# A nanobody against an archaeal cupin domain

The starting design is a 121-residue nanobody whose three binding loops (CDRs) and part of its framework rest on the strands of an archaeal cupin type-2 domain-containing protein.

Target: MRISRLDEVGFEDFVERGSRSASRKTLVMEKFFRLRYYSLEPGGQTPFDIHDYEHVVVVVKGRGSIISREDEAPRIYHVAEGDVIHIGPRDPHQFVNTGNTPFEFLCFSTSSELYVGKVQEALGGKT

Starting nanobody: QVQLQESGGGLVQAGGSLRLSCAASGRTSSLASMGWFRQAPGTEREFVAAILVNVGNTYYADSVKGRFTISIDKAKNTVYLQMNSLKPEDTAVYYCAASRFGSLTNDPDYWGQGTQVTVSS

Here is the predicted structure of the unmutated complex.
Amino acid sequence: MRISRLDEVGFEDFVERGSRSASRKTLVMEKFFRLRYYSLEPGGQTPFDIHDYEHVVVVVKGRGSIISREDEAPRIYHVAEGDVIHIGPRDPHQFVNTGNTPFEFLCFSTSSELYVGKVQEALGGKT
Amino acid sequence: QVQLQESGGGLVQAGGSLRLSCAASGRTSSLASMGWFRQAPGTEREFVAAILVNVGNTYYADSVKGRFTISIDKAKNTVYLQMNSLKPEDTAVYYCAASRFGSLTNDPDYWGQGTQVTVSS
């Protein structure tokens, strides 16, 4: 059993193509899942991502927007403190701080190891 | 608490241009997004374009991408839709929309009354 305090884990700059004014901290990193905490300054954003693994997101502070795409069309959702968001497999998503205060959210993610395991299980079951 | 007023609609020939305006009034300070929808007779209202008010990011339906441009004058709380290379298929009532919460693209918080755009061949 491991116990840590959220406010004692430091932020690191989150620098990837398509990010802006974003930082994060990794709270839990396991083989099949991880838990991260993100902070976006006003106008900050995450990359626009599509992947097989999933997210469950809880907005902890402030407000922002989630940009997605469905049926060849953009989808724009506005979220605020207390909202819970499920981002399923292959759901396109980008978080944007459309407010004027920090936009902070807790992000639970399945890991790539979960989906590698499912692919290997499917291939093994077919051989 | 938010009123949206469209203007700039009218009759234009195919290949022509038109600029729509949408002025927001009332309690506008917490708006997250503004955008445009359109509805032709016998069809459902469809998304056209959107802008994130404080950030300036823009989004377009595939059918108008490259021809239409959304912009905002934040000081005036006014959103514009520049429509170029107009086609008869663009004929519709154009509605301004805005959201503070939820989904602009699915269920906007506020609607304007609409302005007619007619593109003749």

Residues are numbered sequentially along each chain, not by an antibody scheme. CDR3 hydrogen-bonds to the target's backbone at Ile76 and His78, and CDR1 also meets that histidine. CDR2 covers target Val96 and Thr98, while framework Asp62 forms a salt bridge with target Arg69.

All structures and binding changes here are computed, not measured in a laboratory. Each step makes substitutions in the parent, meaning the best nanobody so far.

## Contacts across the three loops

Problem 1. In CDR2, Val55 packs against target Gly43 and Thr98. What does V55H do?

Solution. Predicted affinity falls sharply, and the complex has no reliable pose. A larger, polar ring may fit poorly against these target loops.

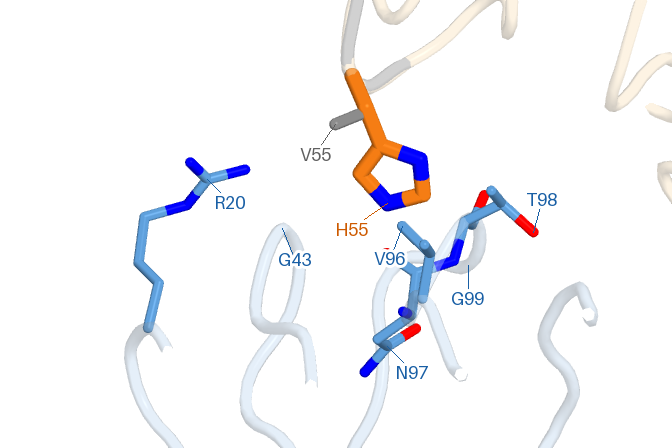
V55H overlaid on the parent's pose near target Gly43 and Thr98, with the old side chain gray, the new one orange and target residues blue. Dashes in these pictures mark polar contacts in a single prediction; a bond that most other predictions lack is treated as absent in the text.

Problem 2. CDR1's Ser33 hydrogen-bonds to target His78, and CDR2's Leu52 rests on target Val96 and Thr98. How do S33D and L52M fare together?

Solution. The pair ranks far lower, with its placement uncertain. Either the added charge or the loss of leucine's branched shape could be responsible.

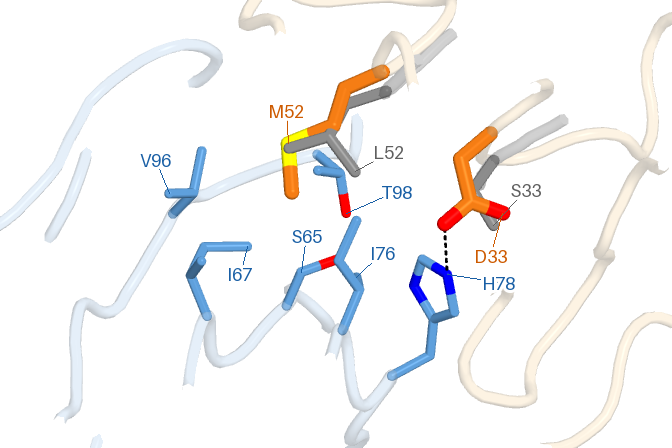
S33D and L52M near target His78, Val96 and Thr98.

Problem 3. Ser103 in CDR3 hydrogen-bonds to the backbone of target Ile76 and touches Tyr77. What follows from S103Y?

Solution. The variant ranks lower and lacks a dependable pose. Tyrosine's hydroxyl sits too far out to stand in for serine's, and its ring may crowd the strand.

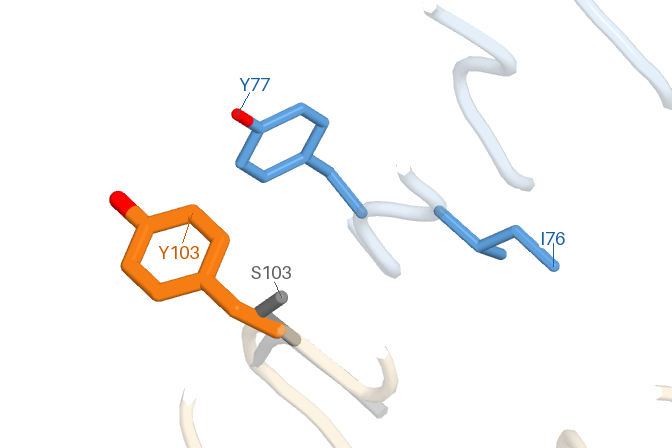
S103Y beside target Ile76 and Tyr77.

Problem 4. The binder's Leu52 covers target Val96 and Thr98. What is the effect of L52Y?

Solution. Predicted affinity drops steeply, and no convincing pose emerges. The site probably suits leucine's shape better than a long, rigid ring.

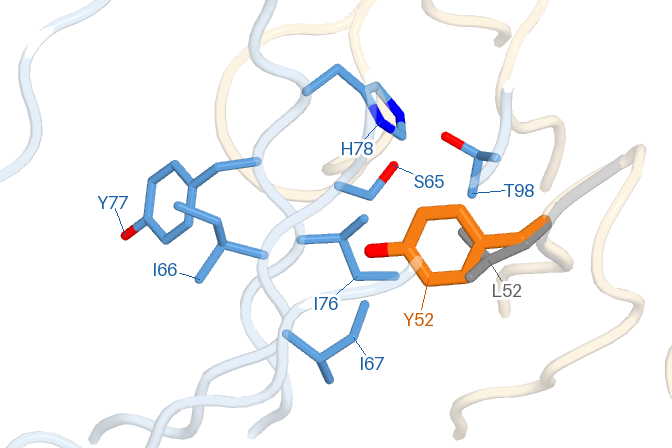
L52Y overlaid on the parent's pose near target Ile76, His78 and Thr98.

Problem 5. How does S103N compare with the binder's serine, which contacts target Ile76 and Tyr77?

Solution. It ranks far lower, again without a trustworthy pose. Asparagine can also form hydrogen bonds, so this result and tyrosine's suggest that small size matters here.

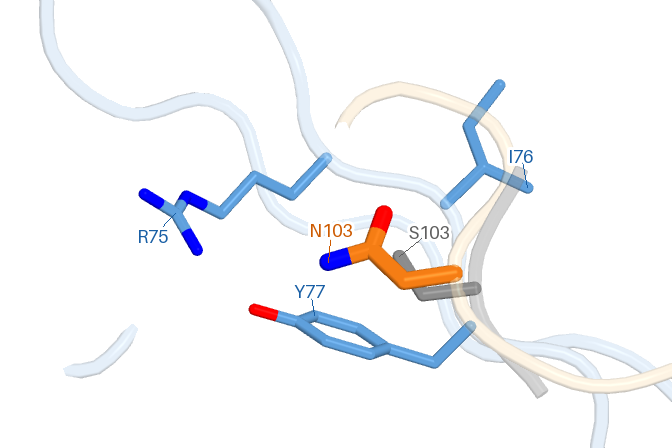
S103N near target Arg75, Ile76 and Tyr77.

## CDR3 and CDR1 along the His78 strand

Problem 6. Asn106 in CDR3 only grazes target Arg75 and Tyr77. What happens with N106Y?

Solution. Predicted affinity falls. Yet the tyrosine packs on both residues and hydrogen-bonds to target Glu70 and Arg75, while binder Asp62 no longer sits near the like charge of target Glu72. These favorable-looking changes do not explain the result.

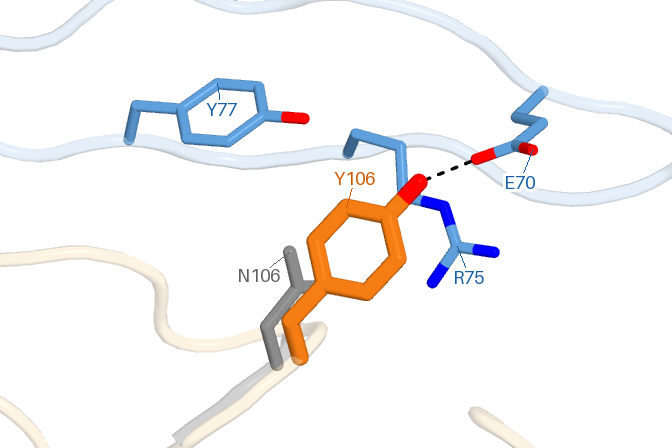
N106Y with target Glu70, Arg75 and Tyr77.

Problem 7. CDR3's Leu104 makes a backbone-to-backbone hydrogen bond with target Ile76. Where does L104T rank?

Solution. It ranks higher and becomes the parent. Thr104 packs on target Tyr77 instead of making that bond, and binder Ser103 loses its contacts with target Ile76 and Tyr77. Binder Phe101 gains packing on target Thr98, binder Asn106 gains it on target Arg75, and the like-charge pairing at binder Asp62 disappears. The benefit may come from the loop resettling as a whole.

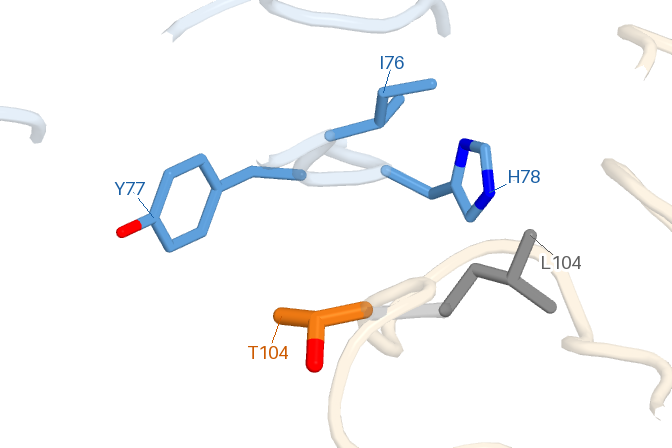
L104T beside target Ile76, Tyr77 and His78.

Problem 8. Ala32 in CDR1 lies against target His78. What does A32S change?

Solution. The design ranks lower. Serine keeps the packing and adds hydrogen bonds to target His78 and Thr98, but these may not repay the cost of stripping water from its hydroxyl.

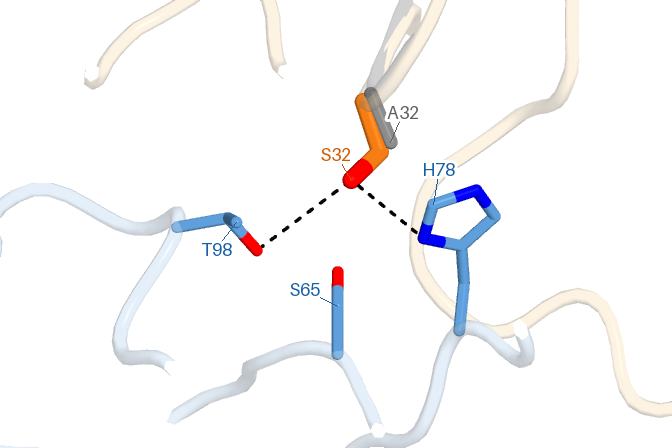
A32S near target His78 and Thr98.

Problem 9. CDR3's Phe101 packs against target Arg63 and Thr98. How does F101Y fare?

Solution. Predicted affinity rises, and the substitution is kept. Tyrosine packs on target Arg63, Gly64 and His78 and hydrogen-bonds to both the backbone and side chain of Thr98. Binder Asn57 loses a hydrogen bond to target Gln45, but the new hydroxyl seems to more than compensate by anchoring the ring.

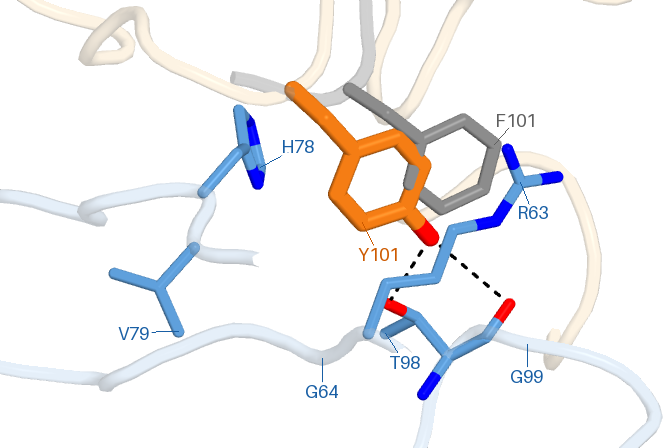
F101Y among target Arg63, Gly64, His78 and Thr98.

Problem 10. The binder's Ser33 hydrogen-bonds to target His78, while its Thr105 packs on target Ile76 and bonds to that residue's backbone. What do S33T and T105R do together?

Solution. Predicted affinity falls heavily, leaving no credible pose. Threonine adds a methyl group beside target His78, and arginine brings a long, positive side chain near target Arg75. Either could be at fault.

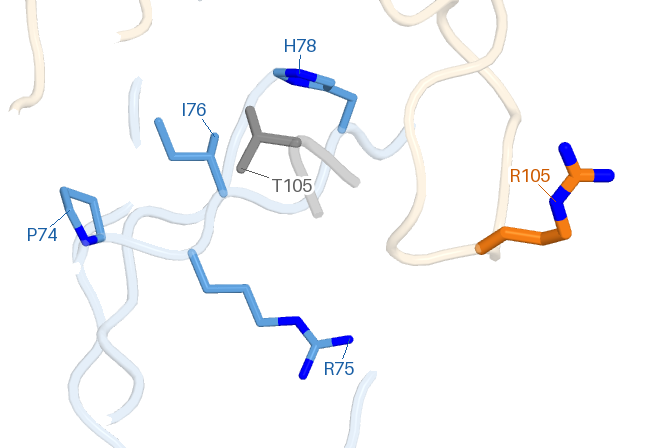
T105R overlaid on the parent's pose near target Arg75 and Ile76.

Problem 11. In CDR3, Thr104 touches target Tyr77, and Asp107 has no lasting target contact. What comes of T104F with D107N?

Solution. The pair ranks higher and is carried forward. Phe104 packs on target Ile76 and restores the backbone bond to it, while Asn107 makes no stable contact. Binder Leu52 trades target Ile76 for Val96, binder Val55 gains target Gly43 and Val96, and binder Tyr101 leaves target Arg63 and Gly64. Hydrophobic packing by the new ring is a plausible cause, but removing a negative charge may also contribute.

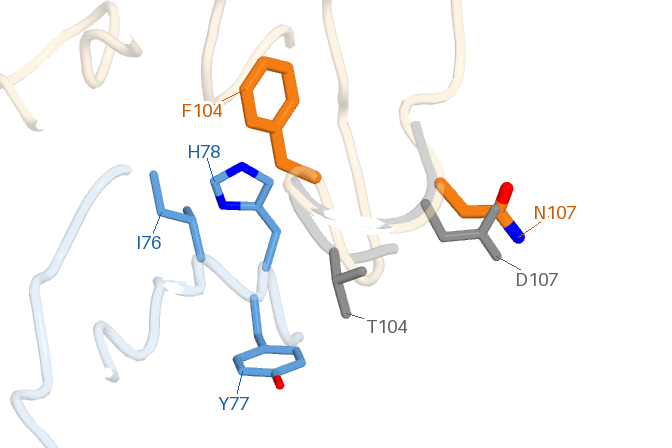
T104F and D107N, with target Ile76, Tyr77 and His78.

## CDR2 and the neighboring loops

Problem 12. What does L52N do where the binder's leucine packs on target Val96 and Thr98?

Solution. It ranks far lower, and the pose shifts. Asn52 keeps only Thr98, binder Val55 also loses target Val96, and the bond from binder Asn57 to target Gln45, present again in the parent, breaks. Asparagine resembles leucine in outline, but its polar amide probably suits this hydrophobic patch poorly.

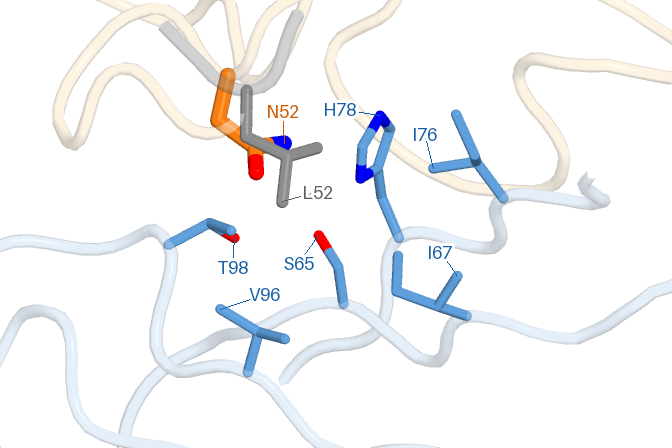
L52N near target Val96 and Thr98.

Problem 13. The binder's Val55 now touches target Gly43, Val96 and Thr98, and its Ser103 touches target Tyr77. How do V55L and S103R fare?

Solution. Predicted affinity plunges, and the pose is unreliable. Both positions have already fared badly with larger residues, so crowding at either is plausible.

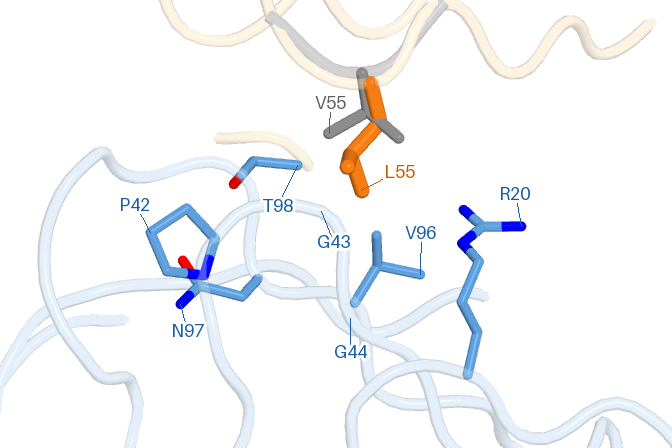
V55L overlaid on the parent's pose near target Gly43, Val96 and Thr98.

Problem 14. Ala50 in CDR2 makes only marginal contact with target Ile76. What is the result of A50F?

Solution. The variant ranks far lower, with no well-defined pose. A light contact need not mean spare room, and the ring may collide with the target or adjacent binder residues.

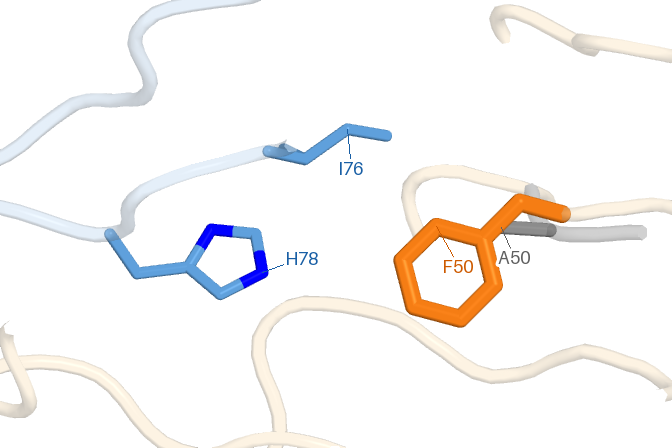
A50F near target Ile76 and His78.

Problem 15. The binder's Tyr101 now packs on target His78, Val79, Ala80 and Asp83, and hydrogen-bonds to Asp83. What does Y101F do?

Solution. Predicted affinity falls. Phenylalanine retains only the Ala80 contact. Together with step 9, this points to the hydroxyl as useful, even though its partner differs between the two models.

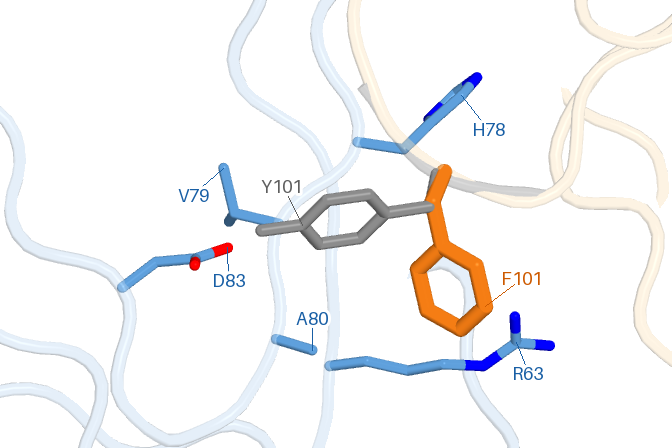
Y101F near target His78, Val79, Ala80 and Asp83.

Problem 16. The binder's Asn106 now hydrogen-bonds to target Arg75. How does N106H compare?

Solution. The ranking is essentially unchanged, and the parent stays. Histidine makes no persistent target contact, which suggests that the bond to Arg75 contributes little.

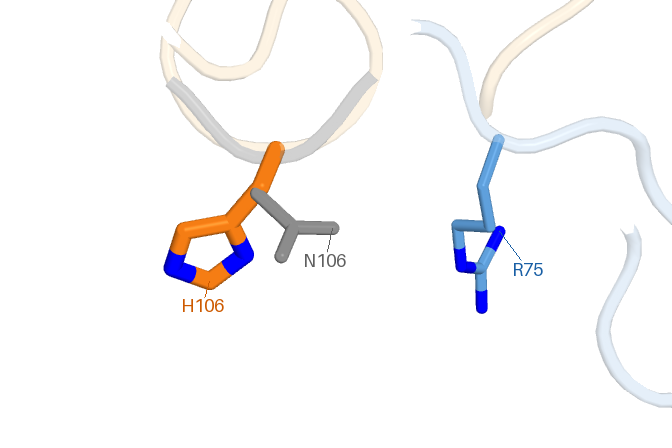
N106H beside target Arg75.

Problem 17. What happens when L52V replaces the binder's leucine over target Val96 and Thr98?

Solution. Predicted affinity falls a long way. Valine reaches only Thr98, binder Val55 loses target Val96, and binder Asn57 loses target Gln45. Hydrophobicity alone seems insufficient without leucine's reach and shape.

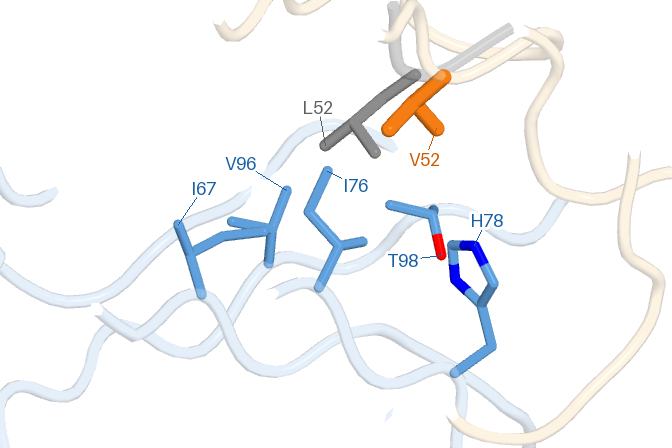
L52V near target Val96 and Thr98.

Problem 18. The binder's Ser33 still hydrogen-bonds to target His78. What follows from S33M?

Solution. The design ranks far lower, and the nanobody shifts. Met33 packs on target Pro74, as does binder Ala50, while binder Phe47 gains target Glu72 and Ala73. Binder Ala32 loses target His78, and binder Leu52 and Asn54 lose target Thr98. Methionine cannot replace serine's hydrogen bond and is probably too long for the original site.

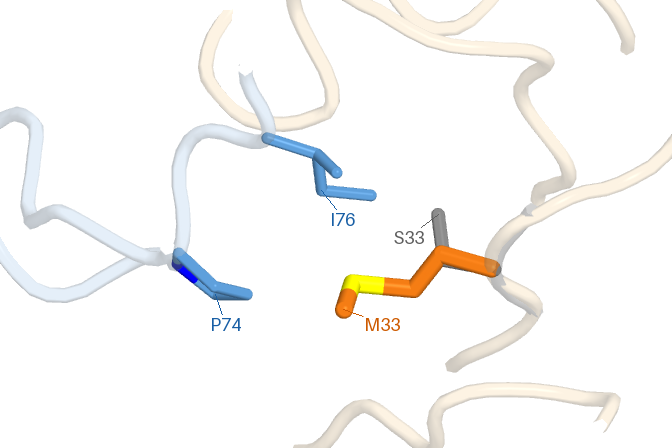
S33M near target Pro74 and Ile76, with the parent overlaid on the new pose.

## What the target wants

The best design is the one from step 11, carrying F101Y, L104F and D107N. It ranks far higher than the start, and its interface is predicted with confidence.

Final nanobody: QVQLQESGGGLVQAGGSLRLSCAASGRTSSLASMGWFRQAPGTEREFVAAILVNVGNTYYADSVKGRFTISIDKAKNTVYLQMNSLKPEDTAVYYCAASRYGSFTNNPDYWGQGTQVTVSS

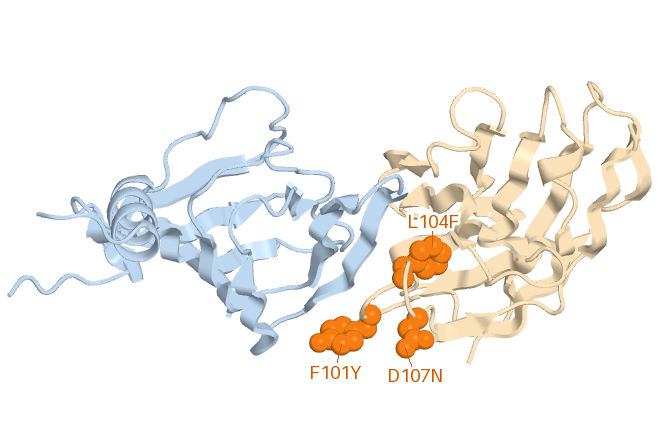
The final complex, with the target pale blue, the binder pale orange and side chains that differ from the start as orange spheres.

The predictions favor a CDR3 that follows the target strand from Arg75 to His78, with binder Gly102, Phe104 and Thr105 bonding to its backbone. Position 101 prefers tyrosine's ring and hydroxyl to a bare ring, and position 103 prefers a small serine. Both threonine and phenylalanine improve on the original leucine at 104, though phenylalanine is tested only alongside Asn107.

Around target Val96 and Thr98, the models favor closely fitted aliphatic side chains: leucine at binder position 52 and valine at 55. Near target Ile76 and His78 they favor small ones: alanine at binder positions 32 and 50, and serine at 33. Binder Phe47 and Tyr59 on target Pro74, and the salt bridge from binder Asp62 to target Arg69, complete the interface but are untested.

On these predictions, avoid added bulk at binder positions 33, 50, 55 and 103, and avoid shorter, polar or aromatic replacements at 52. Extra hydrogen bonds are no guarantee either, since Ser32 and Tyr106 both add them while predicted affinity falls.